# Mutations in a nanobody designed against a HicB family antitoxin

The target was a HicB family antitoxin of a type II toxin-antitoxin system from Actinomycetota.

Target sequence: MKDYLVIYEQAEDGGWGAHSPDVEGVYALGRTREEVEARMVEALSAHLDHLRERGEPVPEPHTEAGRVAA

Starting nanobody, numbered sequentially along the chain: EVQLVESGGGVVQPGGSLRLSCAASGFTLSRRVNYWYRQAAGIERELIASITLVRYIEYVKSVKGRFTISRDNSENTMYLQMNSLRAEDTGLYYCATSDDVIVIRLTKLHWGQGTLVTVSS

No experiment stands behind the structures or binding outcomes described here; all are computed predictions.

(1) V101D/I102V/I104T altered CDR3 of the starting design, the initial reference. Binder V101 touched target L29 and R39, I102 lay against target R39, E42 and A43, and I104 contacted target V26, A43, A46 and H47. The variant was predicted to be a far tighter binder and became the reference. D101 kept a backbone hydrogen bond with target L29 and added a salt bridge to R39, V102 retained its neighbours, and T104 touched only target A43 and H47. Charge pairing or a better fit of smaller side chains against the target helix may have helped, but no mutation could be credited individually.

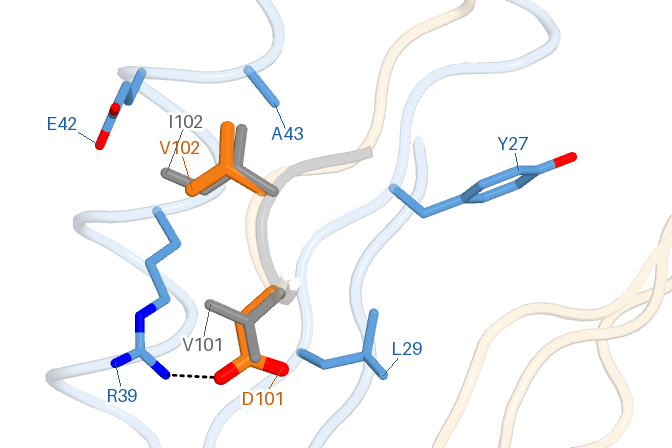
V101D and I102V beside target L29, R39, E42 and A43, with old side chains gray, new ones orange and target residues blue. Here and below, any dashes link polar atoms that lie close in one sampled model; the discussion ignores those that don't recur across predictions.

(2) R105P replaced a CDR3 arginine that had reached target H50 and E56 in the starting design but only grazed G25 and H47 in the reference. Predicted binding improved, and the mutation was carried forward. P105 settled against target G25 and H47. Its compact ring probably suited this site and may also have restrained the loop.

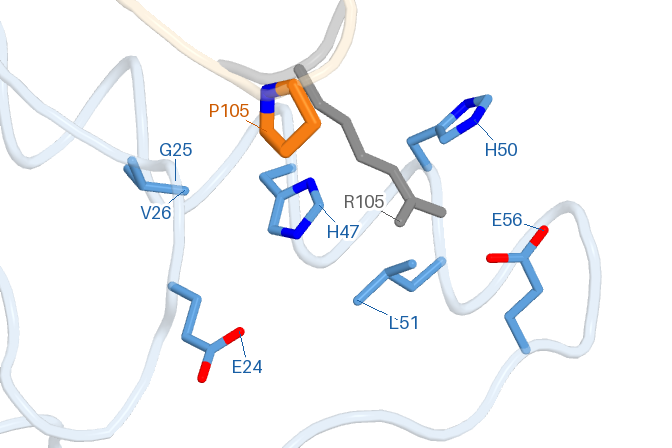
R105P with target G25, H47, H50 and E56.

(3) I57T changed a CDR2 residue that had no persistent contact with the target. The mutation was expected to leave the complex about as stable as before and was not retained. T57 also stayed off the target, which probably explained the tolerance of a more polar side chain.

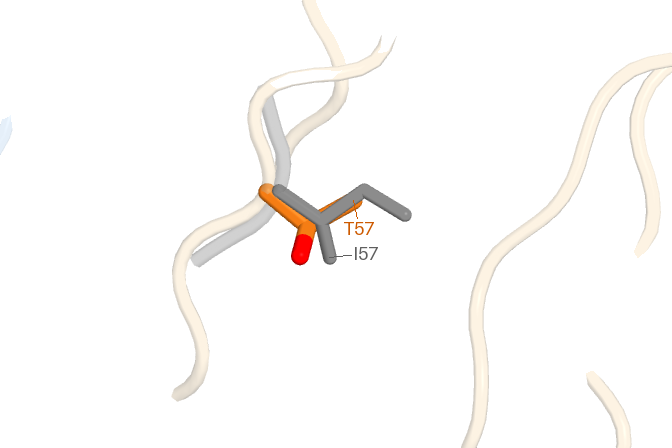
I57T, with no target residue close enough to be drawn.

(4) P105F put an aromatic side chain in place of the CDR3 proline resting on target G25 and H47. In the prediction it hurt binding severely, and proline was kept. F105 contacted target H47, H50 and L51 but no longer G25. The wider reach along the helix apparently could not make up for losing the proline's close fit or backbone constraint.

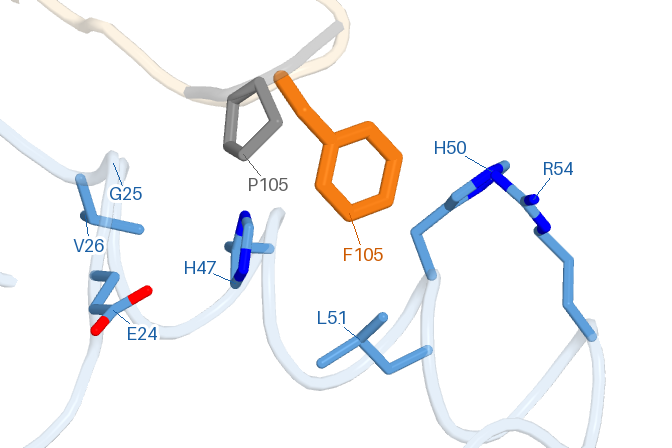
P105F with target G25, H47, H50 and L51.

(5) Y56T shortened a CDR2 residue that lay against target H19 and Y27. Relative to the reference, it disfavored the modelled complex and was discarded. T56 still touched target H19 and gained a hydrogen bond to E9, but it lost Y27. This suggested that ring packing against the target tyrosine was worth more than the new polar contact.

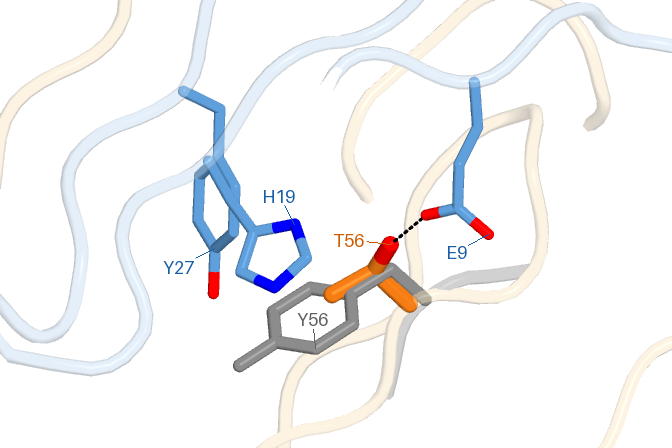
Y56T with target E9, H19 and Y27.

(6) V102I restored the starting residue at the CDR3 position facing target R39, E42 and A43. The model suggested little effect on recognition of the target, so valine remained. I102 met the same residues, and the site appeared to accept either branched hydrophobic side chain. The gain in variant 1 therefore probably owed more to position 101 or 104.

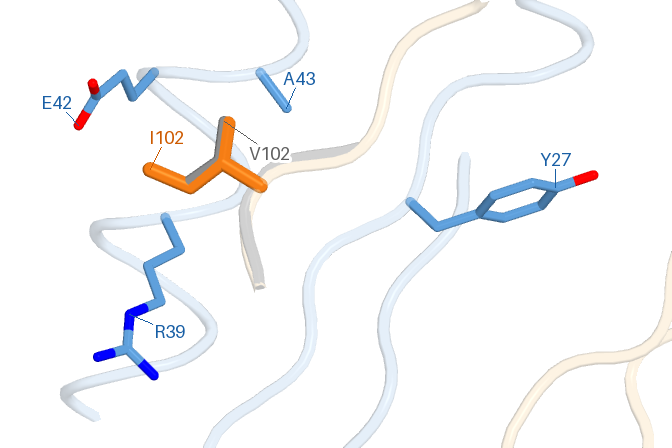
V102I with target R39, E42 and A43.

(7) Y56E/P105L/L106T spanned CDR2 and CDR3, where Y56 touched target H19 and Y27, P105 touched G25 and H47, and L106 touched H50. The resulting nanobody was predicted to bind far more loosely, and the reference stood. E56 kept target H19 but lost Y27 and sat near the like-charged E9. L105 retained only target H47, while T106 still met H50. Binder E58 also lost its hydrogen bond to target G25 and its packing against Y27. Charge repulsion and removal of the proline were both plausible causes, but they could not be separated.

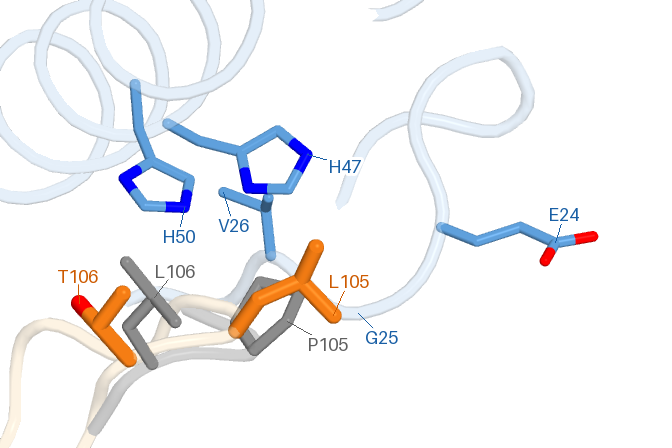
P105L and L106T with target G25, H47 and H50.

(8) T104N exchanged one polar residue for another at the CDR3 position adjoining target A43 and H47. Computed binding was far worse than that of the reference, and threonine was retained. N104 touched target H47 but not A43. The site probably favored a beta-branched side chain with some nonpolar surface, which threonine and the original isoleucine both offered.

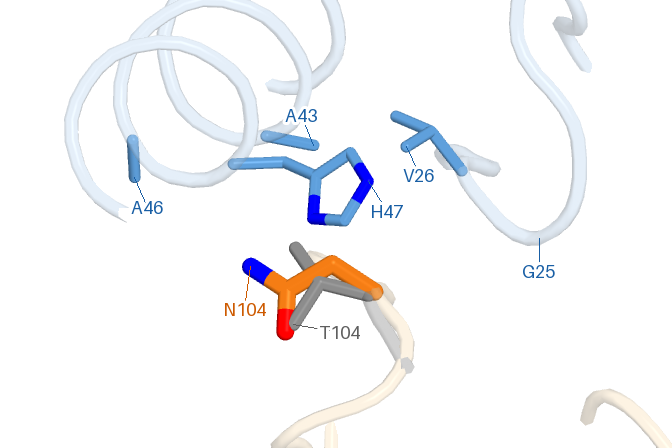
T104N with target V26, A43, A46 and H47.

(9) L106G removed the CDR3 side chain that leaned on target H50. The strength of the complex was expected to be essentially unchanged, and the reference was kept. G106 made no lasting target contact, so the leucine's contact seemed to contribute little.

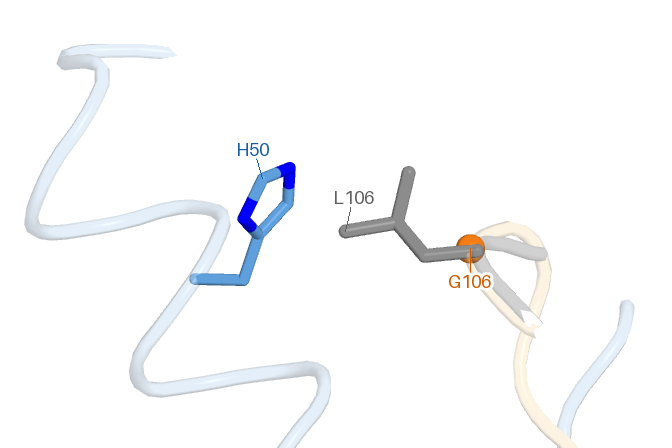
L106G with target H50.

(10) V33F enlarged a CDR1 residue seated against target Y27 and L29. It appeared to hurt modelled binding greatly and was not adopted. F33 added a contact with target A28, but binder E58 lost its hydrogen bond to target G25 and its packing against Y27, and binder V102 lost target E42. These losses in other loops suggested that the ring was too bulky and shifted the nanobody on the target strand.

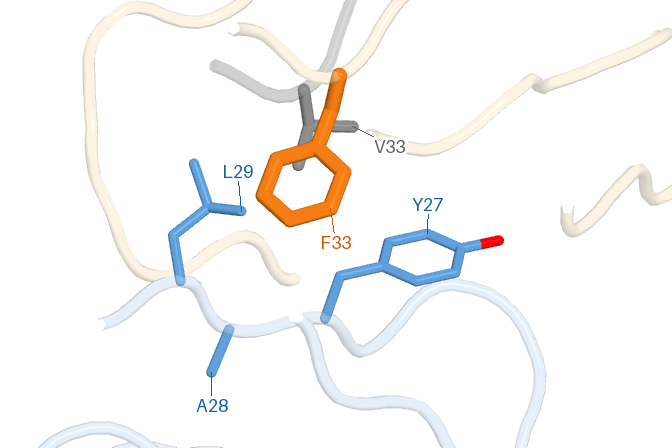
V33F with target Y27, A28 and L29.

(11) L53N introduced an amide where a CDR2 leucine had contacted target A11, W16 and L29. Relative to the reference, it was predicted to favor complex formation, and this variant became the new reference. N53 stayed against target L29 and formed a hydrogen bond to the backbone of W16. Nearby, binder V54 gained target G17 and lost Q10. Pairing a short polar side chain with an available backbone group was the likely benefit.

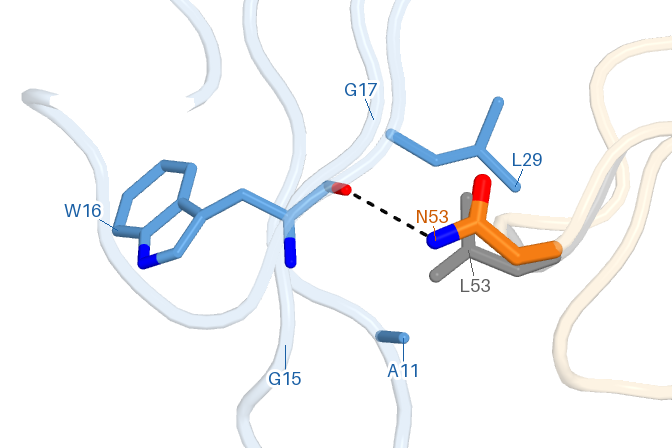
L53N with target A11, W16, G17 and L29.

(12) D101E lengthened the acidic CDR3 residue that contacted target L29 and formed a salt bridge with R39. The model indicated no clear change in recognition, and aspartate remained. E101 kept the backbone hydrogen bond with target L29 and the packing against L29 and R39, but not the salt bridge. The charge pair therefore seemed dispensable.

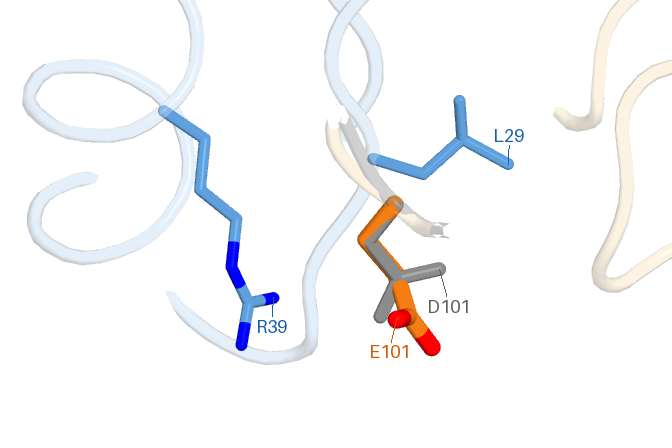
D101E with target L29 and R39.

(13) Y35F/S50M/N53W combined mutations in CDR1 and CDR2. Binder Y35 had brushed target Y27, S50 had hydrogen-bonded to it, and N53 had engaged the target's W16 backbone and L29. The variant was computed to be a far looser binder and was dropped. F35 had no stable contact, while M50 lay against target Y27 and W53 against L29, both without the earlier hydrogen bonds. Binder T52 lost target Y27, and binder E58 lost target E24 and G25. Added bulk and lost polar contacts probably disturbed CDR2, although no single mutation could be blamed.

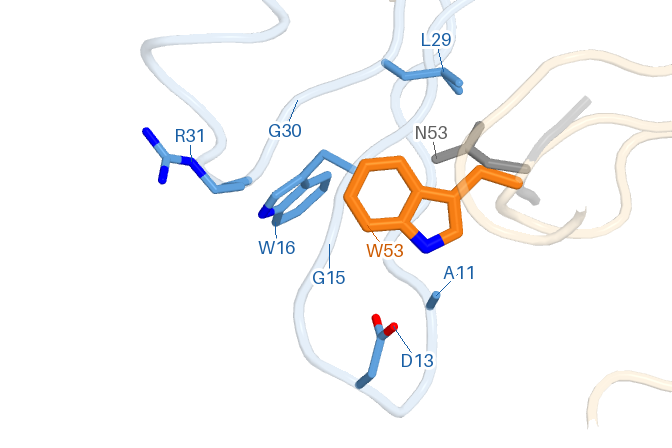
N53W with target A11, G15, W16 and L29.

(14) E58I replaced a CDR2 glutamate that touched target E24 and Y27 and hydrogen-bonded to Y27 and the G25 backbone. Predicted binding was roughly equivalent to that of the reference, which was retained. I58 only skimmed target Y27, and binder S50 also lost its hydrogen bond to that residue. The contacts did not explain why these losses cost so little.

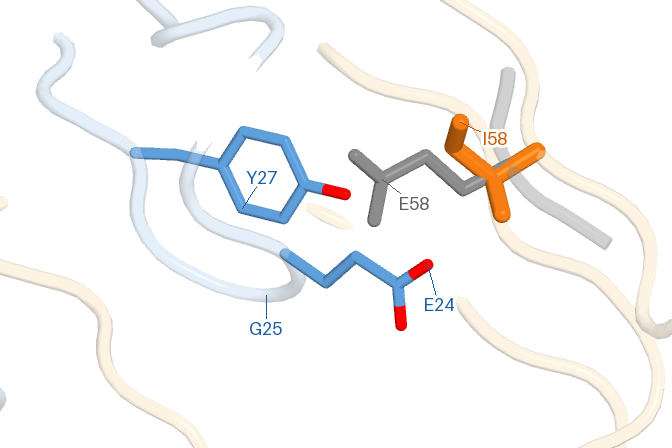
E58I with target E24, G25 and Y27.

(15) S50G deleted the CDR2 side chain that hydrogen-bonded to target Y27. It was expected to leave the complex much as it was, and serine was kept. G50 had no consistent target contact. As in variant 14, the bond appeared to add little, perhaps because water could satisfy the same groups.

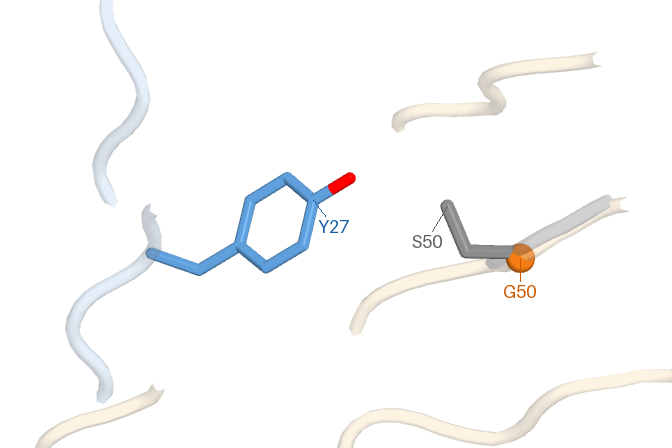
S50G with target Y27.

(16) R55G/Y56H/D101L changed CDR2 and CDR3. Binder R55 had marginal contact with target E12, Y56 rested on target H19 and Y27, and D101 engaged target L29 and R39. The combination seemed not to matter for predicted binding and was not carried forward. G55 made no steady contact, and H56 kept the tyrosine's partners. L101 lost the salt bridge but preserved the packing and backbone hydrogen bond. The preserved contacts may have been sufficient, although opposing effects could also have cancelled.

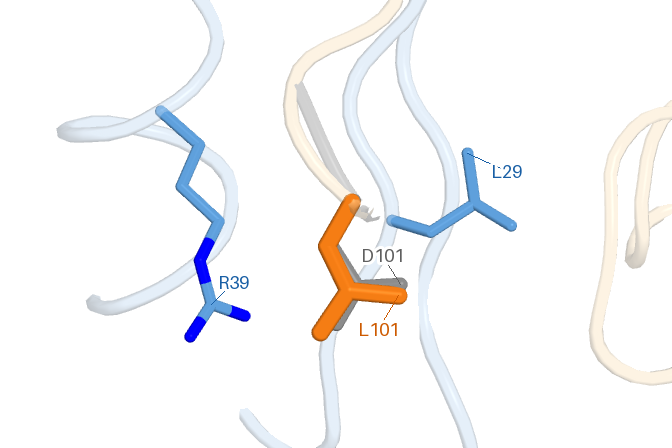
D101L with target L29 and R39.

(17) R32N/T52A/P105Q altered each CDR. Binder R32 had lightly touched target L29, T52 lay against target Y27, and P105 sat on target G25 and H47. Relative to the reference, the variant strongly disfavored the modelled complex and was set aside. N32 and A52 kept their predecessors' contacts, whereas Q105 left target G25, touched H47 and H50, and hydrogen-bonded to H50. Loss of the proline was a plausible cause, in line with variant 4, but the other mutations may have contributed.

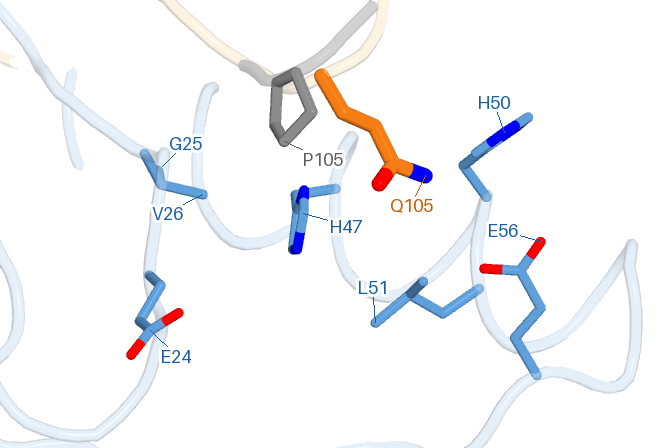
P105Q with target G25, H47 and H50.

(18) Y56H, now on its own, changed the CDR2 ring that contacted target H19 and Y27. The model suggested that recognition was largely unaffected, and tyrosine remained. H56 kept both partners. As in variant 16, binder V54 gained target Q10 and binder E58 lost target E24. Taken with Y56T, this implied that the position favored a ring able to reach target Y27.

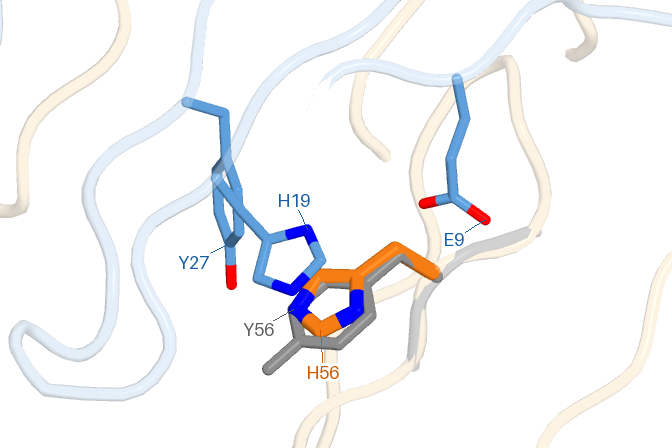
Y56H with target E9, H19 and Y27.

The best design overall was variant 11, which carried L53N/V101D/I102V/I104T/R105P. It was predicted to bind far better than the starting nanobody, and its interface was modelled with confidence.

Final sequence: EVQLVESGGGVVQPGGSLRLSCAASGFTLSRRVNYWYRQAAGIERELIASITNVRYIEYVKSVKGRFTISRDNSENTMYLQMNSLRAEDTGLYYCATSDDDVVTPLTKLHWGQGTLVTVSS

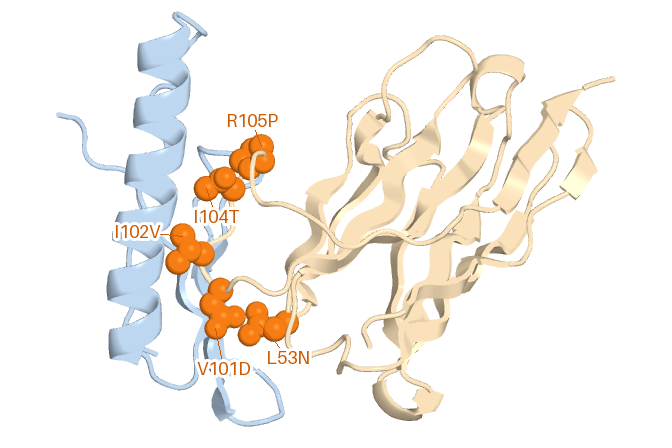
The final complex, with the target pale blue, the binder pale orange and side chains that differ from the start as orange spheres.

The predictions favored a binder that covered the target strand bearing Y27 and L29 together with the adjacent helix. Binder positions 101 and 103 made backbone hydrogen bonds to that strand, while binder V33, T52 and Y56 gathered around target Y27. The preferred side chains were a small hydrophobic one at 33, a tyrosine or histidine ring at 56, and asparagine at 53, where it could bond to the target W16 backbone. Along the helix, the predictions favored valine or isoleucine at 102, threonine at 104 against target A43 and H47, and proline at 105 against target G25 and H47.

Binder positions 50, 57, 58, 101 and 106 tolerated the single mutations tried in them, even when a hydrogen bond or salt bridge disappeared. Binder R31, which paired with target D13, was never varied, nor were binder V54 and V103. The changes to avoid, according to the predictions, were aromatic bulk at 33, loss of the ring at 56, asparagine at 104 and replacement of the proline at 105. An acid at 56 near target E9 and large residues at 50 and 53 were also suspect, although they were tested only in combinations.